Interviewer: The target is the antibiotic biosynthesis monooxygenase from Iodobacter ciconiae: MVGPVSPPPSNSNKHRPHTMSMYIFATLESLPHTVEEVRAVLRNMAVSSRQEPGCLHYQLLQSAEQPTLLHVFEEYKDAESISAHQASPHYQNYRQIISDKLARQPSVTIMTSLLTDRSGH

The starting nanobody, numbered sequentially along its chain, is: QVQLVESGGGLVQAGGSLRLSCAASGSISGIRVGGWYRQAPGKQRELVAAITPGGTTNYADSVKGRFTISRDNAKNTVYLQMNSLKPGDTAVYYCNLNMFRGGYFVDYWGQGTQVTVSS

Structure prediction before any mutation:
């Protein structure tokens, strides 16, 4: 049985270390003949990115209807962690490898959550 | 429009020091990652150093302990202090500044400044 949820106190509880996550949704479009190469590069990026202390989630996705469209969904603990990701050797290597394999530069949406990672918070 | 002005290169003897500077002007949306790359003749461009807004740094193994990257966010400027220079550090050095604009991470590149280390 779930009771009613009180409105959160405005600032009295000294919280929310886990509500400060930053999310990224990135879209990459490969050229028609580079799809597999781009997937391989992005898979290597995922392995390395998941080792970063500030990277809380990193998922590589492909459009079910358009195989050349690839998406990355990322969660970082704060904005500095996003910058540390971009300053990393694996990110810099990715930039060099991927540059001539895309139809256009990747688009990026930076987001915060509307819901907590726990129910009701 | 963003313009990058690089300075501080030149000729120096082995063991000497140089300080590179890269200042951004124009429609600046805030520098995220700043960095320095270098390219010697016949070689690929390589990352030398990178720095985040919060001051986290990464260096190429070949320059660790000798080079220091820093930034002044108020001046939109990134610096590379190069100490104990060796002939192998001879290259064109390029500033790279990353910004977030209109839904994209955009890289701006300097024109390059020559560093020559004689021995």
């Amino acid at each position: 049985m779930v009771g009613p949820v009180s409105p959160p106190p405005s600032n009295s509880n000294k919280h929310r270390p886990h509500t400060m996550s930053m999310y990224i949704f990135a879209t990459l479009e490969s050229l028609p003949h580079t799809v597999e190469e781009v997937r391989a590069v992005l898979r290597n990026m995922a392995v390395s990115s998941r080792q970063e202390p500030g990277c809380l989630h990193y998922q590589l996705l492909q459009s079910a209807e358009q195989p050349t469209l690839l998406h990355v969904f990322e969660e970082y603990k704060d904005a500095e962690s996003i910058s540390a990701h971009q300053a990393s050797p694996h990110y810099q290597n990715y930039r060099q490898i991927i540059s001539d394999k895309l139809a256009r530069q990747p688009s990026v949406t930076i987001m915060t959550s509307l819901l907590t990672d726990r129910s009701g918070h | 429009q963003v313009q990058l002005v690089e300075s501080g290169g030149g000729l120096v003897q082995a063991g000497g020091s140089l300080r590179l500077s890269c200042a951004a002007s124009g429609s600046i949306s805030g520098i995220r990652v700043g960095g320095w790359y270098r390219q010697a003749p016949g070689k690929q461009r390589e990352l030398v150093a990178a720095i985040t807004p919060g001051g986290t740094t990464n260096y190429a193994d070949s320059v660790k302990g000798r080079f220091t990257i820093s930034r002044d966010n108020a001046k939109n400027t990134v610096y590379l202090q190069m100490n104990s220079l060796k002939p192998g550090d001879t290259a064109v050095y390029y500033c790279n500044l990353n910004m977030f604009r209109g839904g994209y991470f955009v890289d701006y590149w300097g024109q390059g400044t020559q560093v020559t280390v004689s021995s």

Designer: Every structure and binding outcome here is a computed prediction, not a measurement.

Interviewer: The first variant changes the binder's Ile31 to Leu in CDR1, where isoleucine has no steady hold on the target. What happens?

Designer: It is superior by the score and becomes the parent, the design that later mutations build on. Leu31 rests against the target's helical residues Ala79 and Ile82, though the binder's Phe105 loses contact with target Ile110. Leucine branches farther from the backbone than isoleucine, which probably helps it reach this nonpolar patch.

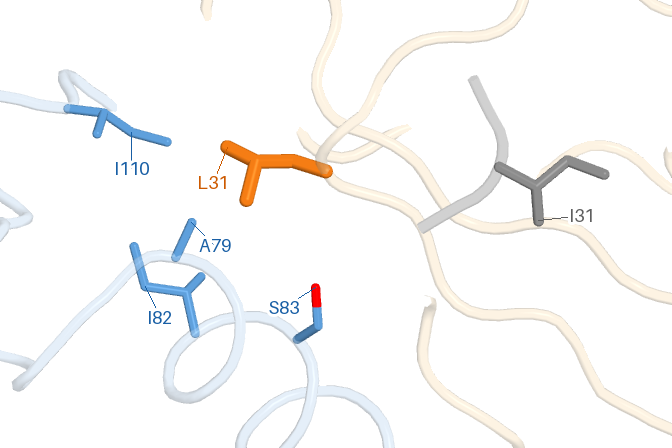
Ile31 to Leu, with the old binder overlaid on the new pose, the old side chain in gray, the new in orange, and target Ala79, Ile82, Ser83 and Ile110 in blue. Each close-up shows one of several predicted models, with close polar atoms joined by dashes; the discussion ignores those that don't recur across predictions.

Interviewer: In CDR3, the binder's Phe105 lies against target Gln86 and Val108, and its backbone hydrogen-bonds to target Gln105. What about Phe105 to Leu?

Designer: That is inferior by the score, so phenylalanine stays. Leu105 keeps only the Gln86 contact, while the binder's Thr52 and Phe100 lose target Ala84 and Val108, respectively. Leucine seems too small to span the space between the target's helix and strand.

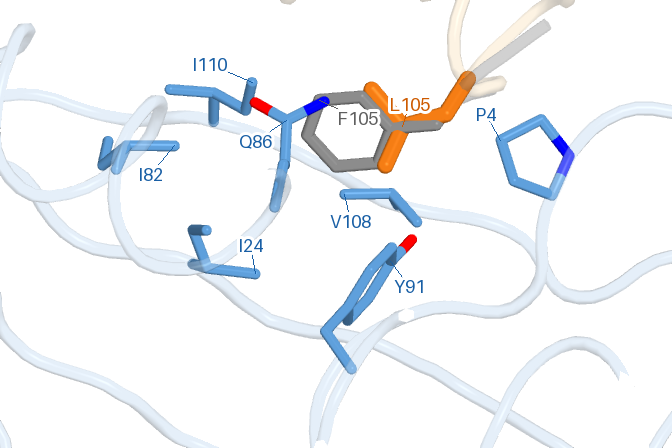
Phe105 to Leu, with target residues including Ile82, Gln86, Tyr91 and Val108.

Interviewer: The binder's Ala50, in CDR2, touches target Ala87. How does Ala50 to Tyr fare?

Designer: By the score it is inferior, and it is dropped. Tyr50 still touches Ala87 and also reaches target Gln92, so the contacts alone don't explain the decline. The ring may crowd a spot better suited to a methyl group.

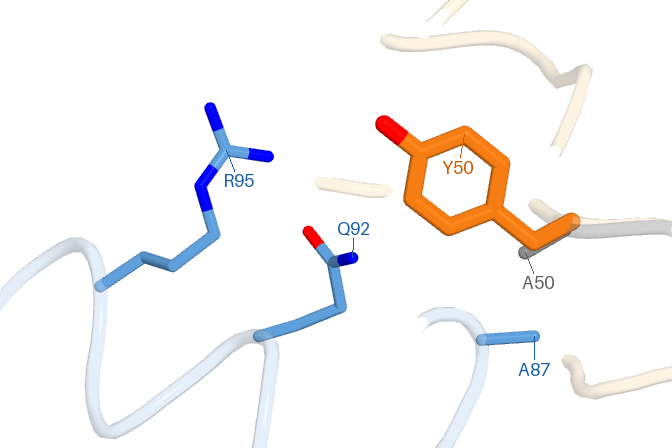
Ala50 to Tyr, with target Ala87, Gln92 and Arg95.

Interviewer: The binder's Tyr104, in CDR3, lies along target Gln105, Pro106 and Ser107. And Tyr104 to Leu?

Designer: The variant is inferior to the parent by the score and is set aside. Leu104 leaves those three residues and only grazes target Val108 and Thr109. It apparently fits poorly along this largely polar stretch.

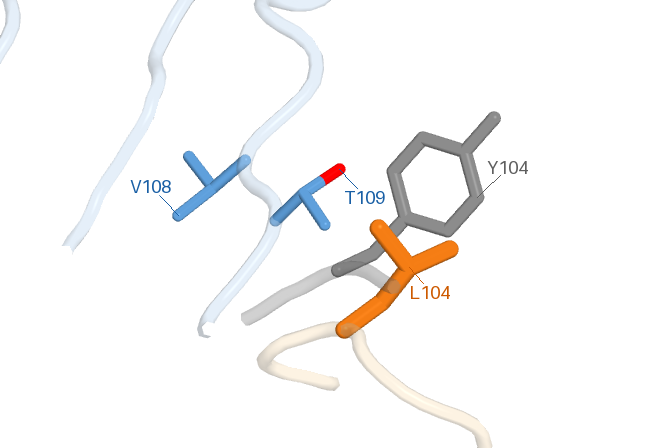
Tyr104 to Leu, with the old binder overlaid on the new pose, beside target Val108 and Thr109.

Interviewer: In CDR2, the binder's Pro53 just brushes target Glu80 and Ser83. What does Pro53 to His do?

Designer: It is far inferior by the score, so proline remains. The prediction finds no reliable binding arrangement, leaving no new contacts to interpret. Proline restricts the backbone, and it may hold this loop in a useful shape.

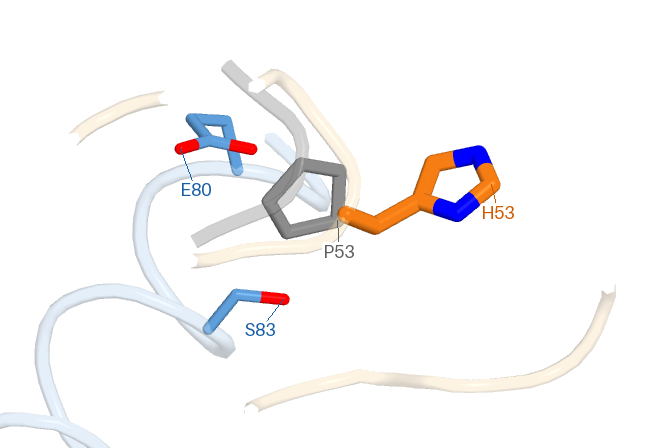
Pro53 to His, with target Glu80 and Ser83.

Interviewer: The binder's Phe100, in CDR3, sits on the target's strand residues Val108 and Ile110. What comes of Phe100 to Tyr?

Designer: This one is superior by the score and takes over as the parent. Tyr100 keeps both contacts and adds a hydrogen bond to the backbone of Val108. The binder's Phe105 regains target Ile110, while its Leu31 loses target Ala79. The likely benefit is a hydroxyl that engages the strand's backbone while the ring still covers its nonpolar side chains.

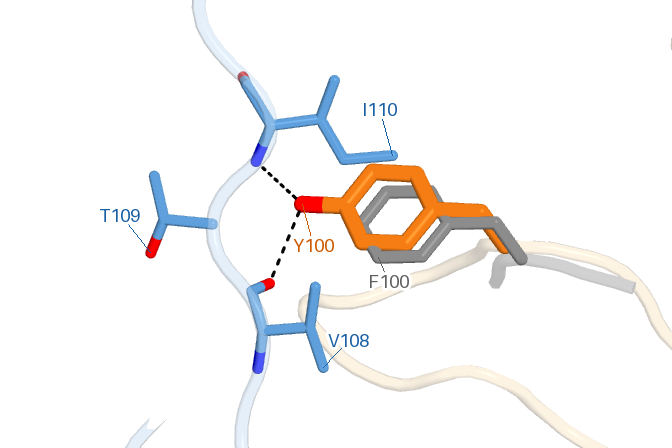
Phe100 to Tyr, with target Val108, Thr109 and Ile110.

Interviewer: In this parent, the binder's Tyr104 still contacts target Gln105, Pro106 and Ser107. How does Tyr104 to Leu do here?

Designer: Again it is inferior by the score, and tyrosine is kept. Leu104 touches only Gln105, although the binder's Leu31 recovers target Ala79. A setback in two backgrounds suggests that leucine itself is a poor match here.

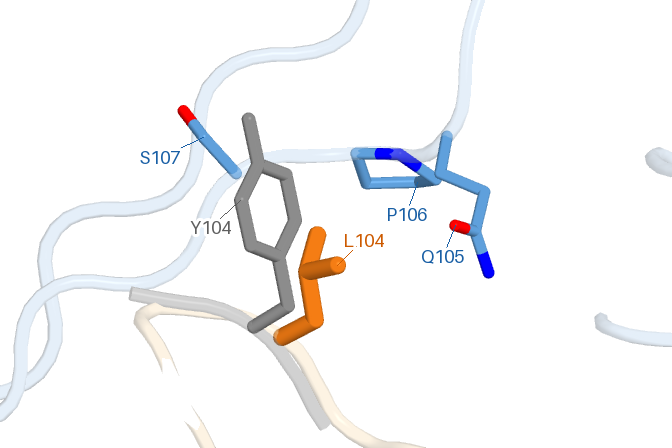
Tyr104 to Leu, with target Gln105, Pro106 and Ser107.

Interviewer: The binder's Phe105 now contacts target Gln86, Val108 and Ile110, with its backbone bonded to target Gln105. What about Phe105 to Trp?

Designer: By the score, Trp105 is superior, and it is carried forward with Leu31 and Tyr100. It trades Ile110 for target Ile82 and keeps the other interactions. The binder's Leu31 also settles against target Ala79 and Ile82, and its Val33 against Gln86. Taken with the leucine result, this suggests that a large aromatic best fills the space between helix and strand.

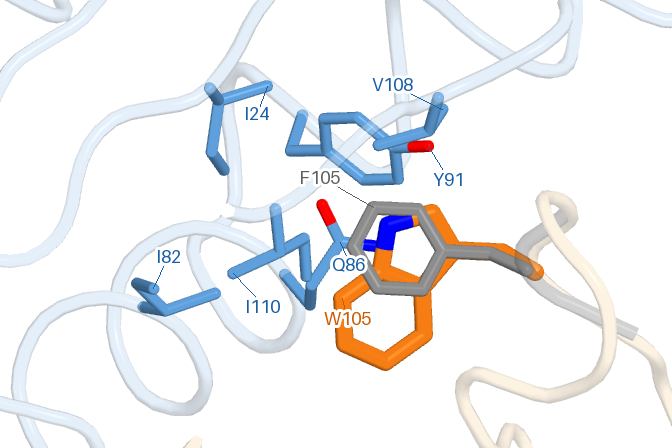
Phe105 to Trp, with target residues including Ile82, Gln86, Val108 and Ile110.

Interviewer: The binder's Pro53 remains in light contact with target Glu80 and Ser83. What happens with Pro53 to Thr?

Designer: The result is far inferior by the score, and the parent stands. Thr53 skims the same two residues, but other contacts shift. New ones form, including a hydrogen bond from the binder's Arg45 backbone to target Gln96. Meanwhile, the binder's Leu31 loses both its partners, and its Arg32 loses a backbone bond to target Ser83. As with histidine, I suspect that removing proline disturbs the loop and how the binder sits.

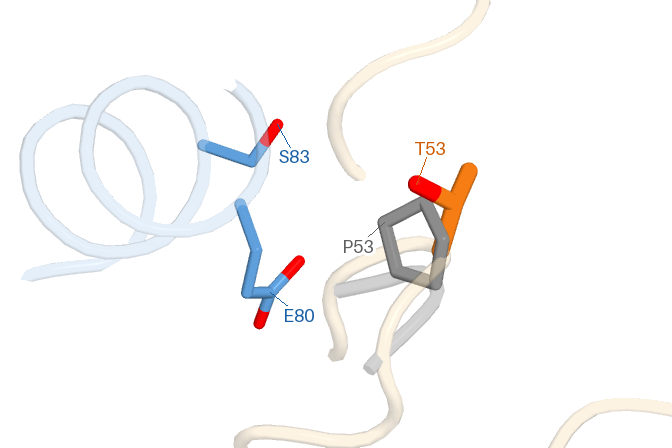
Pro53 to Thr, with target Glu80 and Ser83.

Interviewer: Next door, the binder's Gly54 hydrogen-bonds through its backbone to target Glu80. How does Gly54 to Ala compare?

Designer: It is about level by the score, so glycine stays. Ala54 keeps the bond and rests its methyl group against Glu80. There seems to be room for a side chain, but little to gain from this one.

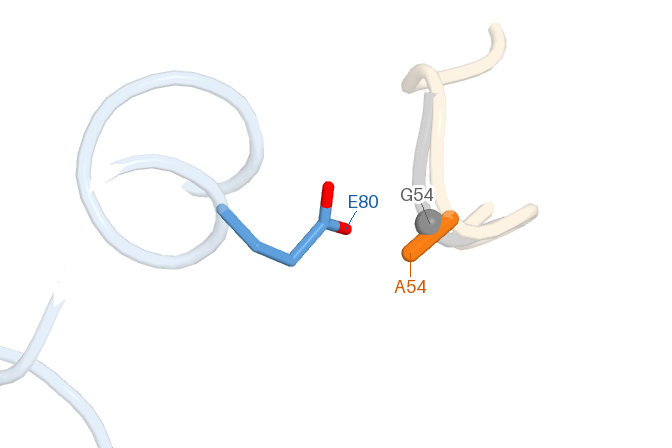
Gly54 to Ala, with target Glu80.

Interviewer: The binder's Tyr100 covers target Val108 and Ile110 and bonds to the Val108 backbone. What about Tyr100 to Arg?

Designer: Arginine is inferior by the score, by a wide margin, and is not kept. No dependable pose emerges. Arginine can donate hydrogen bonds, but a flexible, charged chain is probably a poor substitute for a ring on these nonpolar residues.

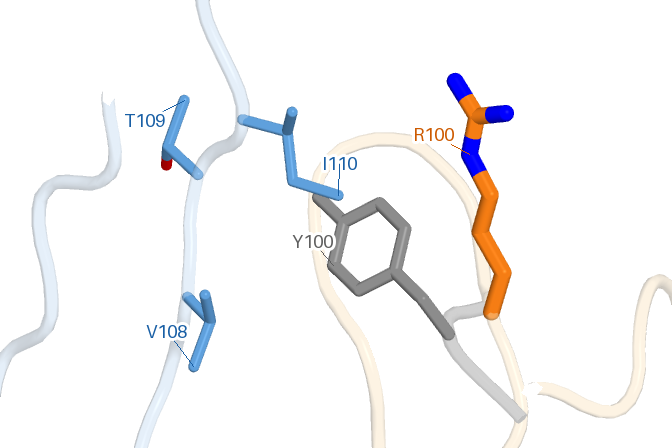
Tyr100 to Arg, with target Val108, Thr109 and Ile110.

Interviewer: In CDR2, the binder's Thr56 hydrogen-bonds to target Glu80 and touches Ala84. And Thr56 to Val?

Designer: The score is essentially unchanged, and the parent keeps threonine. Valine has a similar shape but no hydroxyl, and it only brushes those two residues. The lost bond may matter little because the binder's Thr52 and Gly54 also engage Glu80.

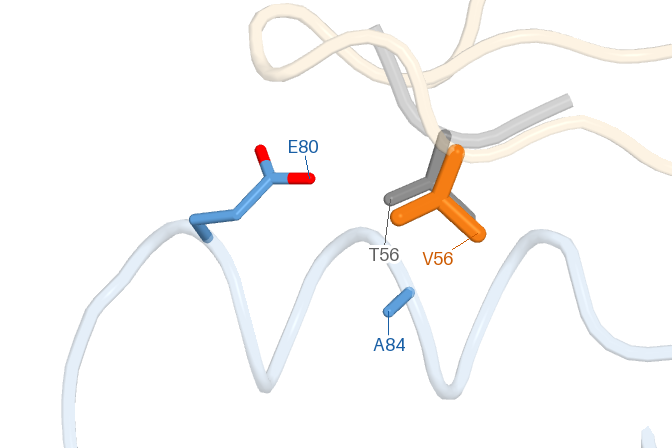
Thr56 to Val, with target Glu80 and Ala84.

Interviewer: Back at the binder's Gly54, with its backbone bond to target Glu80, what does Gly54 to Lys do?

Designer: It is roughly equal by the score and is not adopted. Like alanine, Lys54 keeps the bond and leans on Glu80. Despite the opposite charges, no salt bridge appears. The backbone seems to do the work at this position.

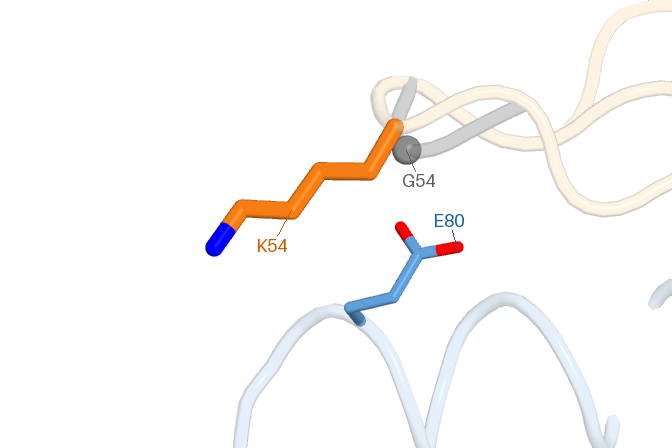
Gly54 to Lys, with target Glu80.

Interviewer: The binder's Asn58, also in CDR2, bonds to the backbone of target Ala87 and touches Pro89. How does Asn58 to Tyr fare?

Designer: By the score the two are about even, so asparagine remains. Tyr58 gives up the hydrogen bond but stays against Pro89. Aromatic rings often pack well on proline, which may offset the loss.

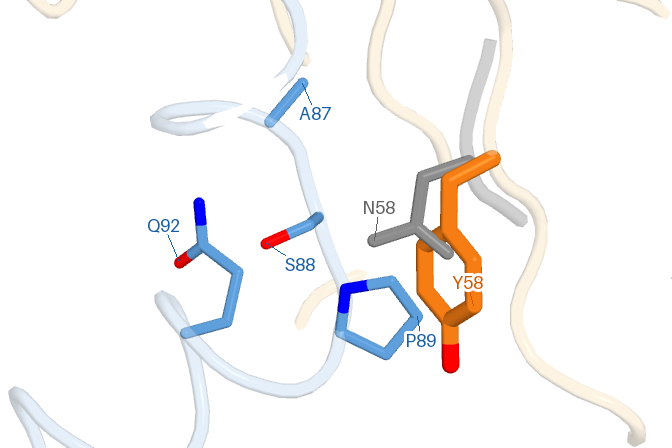
Asn58 to Tyr, with target Ala87, Ser88, Pro89 and Gln92.

Interviewer: What about Tyr104 to Gln, replacing the binder's ring that lies along target Gln105, Pro106 and Ser107?

Designer: It is comparable by the score, and tyrosine stays. Gln104 touches only Gln105, just as leucine does in its second variant, so lost contacts alone can't explain leucine's decline. The ring appears dispensable, and a polar group may be what suits this spot.

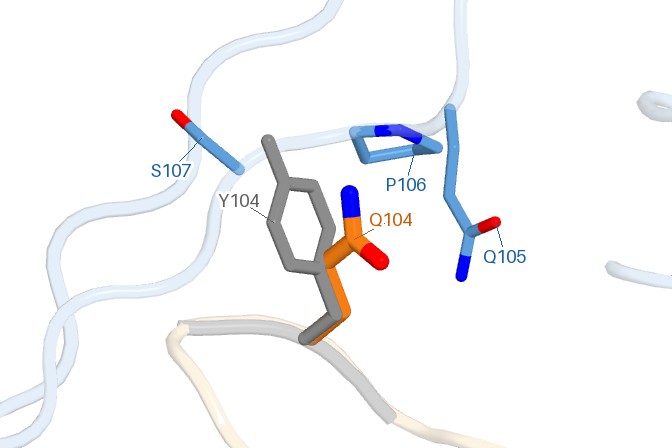
Tyr104 to Gln, with target Gln105, Pro106 and Ser107.

Interviewer: In CDR1, the binder's Val33 nestles against target Ser83, Gln86 and Ala87. What happens with Val33 to Asn?

Designer: That variant is inferior by the score, so valine is retained. Asn33 still touches Ser83 and hydrogen-bonds to its backbone and to Gln86, but loses Ala87. A few contacts appear elsewhere, while the binder's Arg32 loses its backbone bond to Ser83. The new bonds probably don't repay the cost of taking an amide out of water and giving up a snug nonpolar fit.

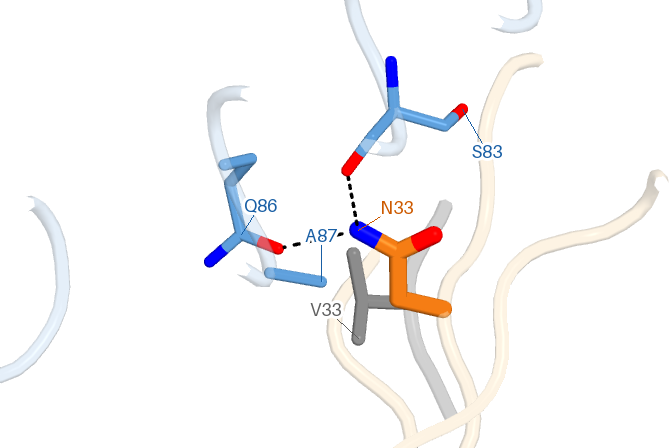
Val33 to Asn, with target Ser83, Gln86 and Ala87.

Interviewer: The binder's Gly103, in CDR3, forms a backbone-to-backbone hydrogen bond with target Val108. What about Gly103 to Ala?

Designer: It is far inferior by the score and is discarded. Ala103 keeps that bond, so the contacts offer no explanation. Glycine can adopt backbone angles that strain other residues, and this loop may need them.

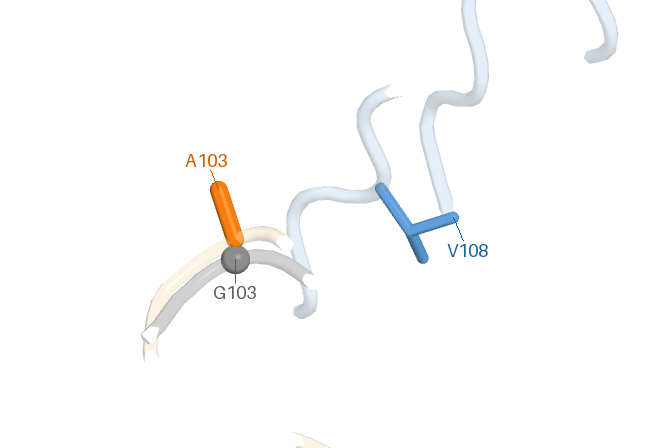
Gly103 to Ala, with target Val108.

Interviewer: The binder's Leu31 rests on target Ala79 and Ile82. What does the reversal, Leu31 to Ile, do?

Designer: By the score it is greatly inferior, and leucine stays. Ile31 again makes no lasting contact. The binder's Arg32 swaps its backbone bond to target Ser83 for a bond to Gln86, and its Ala50 and Trp105 pick up target Ala87 and Ile110, respectively. This supports the idea that leucine's reach matters, even with Tyr100 and Trp105 present.

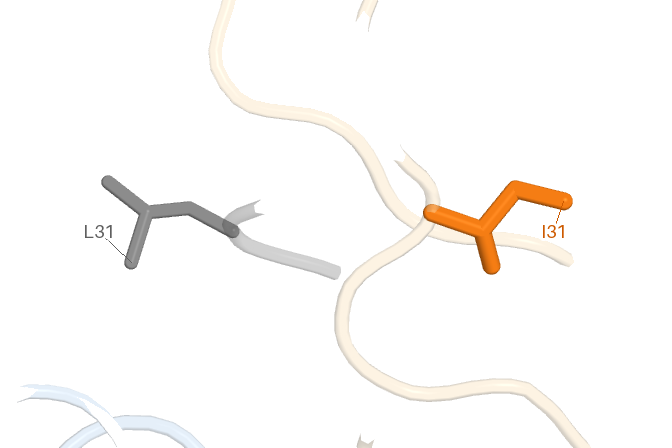
Leu31 to Ile, with the old binder overlaid on the new pose and no target residue near enough to be drawn.

Interviewer: Which design is best overall?

Designer: The one combining Ile31 to Leu, Phe100 to Tyr and Phe105 to Trp. It is far superior to the start by the score, and its interface is predicted with confidence. Its sequence is: QVQLVESGGGLVQAGGSLRLSCAASGSISGLRVGGWYRQAPGKQRELVAAITPGGTTNYADSVKGRFTISRDNAKNTVYLQMNSLKPGDTAVYYCNLNMYRGGYWVDYWGQGTQVTVSS

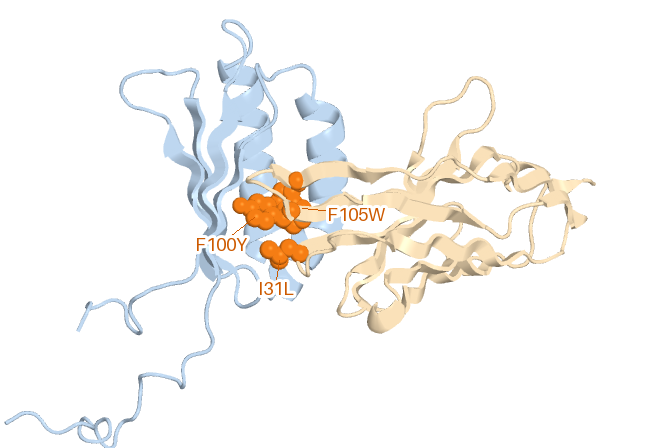
The final complex, with the target in pale blue, the binder in pale orange and the side chains that differ from the start as orange spheres.

Interviewer: So what does this target want from a binder?

Designer: The predictions favor nonpolar packing across the target's helix and nearby strand. On the binder, that means leucine at 31 reaching target Ala79 and Ile82, and valine at 33 against Ser83, Gln86 and Ala87. They favor tryptophan at 105, bridging target Ile82, Gln86 and Val108, and tyrosine at 100, covering Val108 and Ile110 while bonding to the strand's backbone. The binder's Pro53 and Gly103 are best kept, probably for loop shape.

Polar contacts complete the modelled interface. The binder's Tyr37 bonds to target Gln92, its Thr52 to Glu80 and its Asn98 to Gln86, and its Asp107 forms a salt bridge with Arg95, though no variant tests these. Binder positions 54, 56 and 58 tolerate the replacements tried, and 104 accepts glutamine as well as tyrosine.

The predictions argue against isoleucine at 31, asparagine at 33, a bulky ring at 50, arginine at 100, and leucine at 104 or 105. They reward side chains that fit the surface, and an extra contact or hydrogen bond alone is no guarantee of better predicted binding.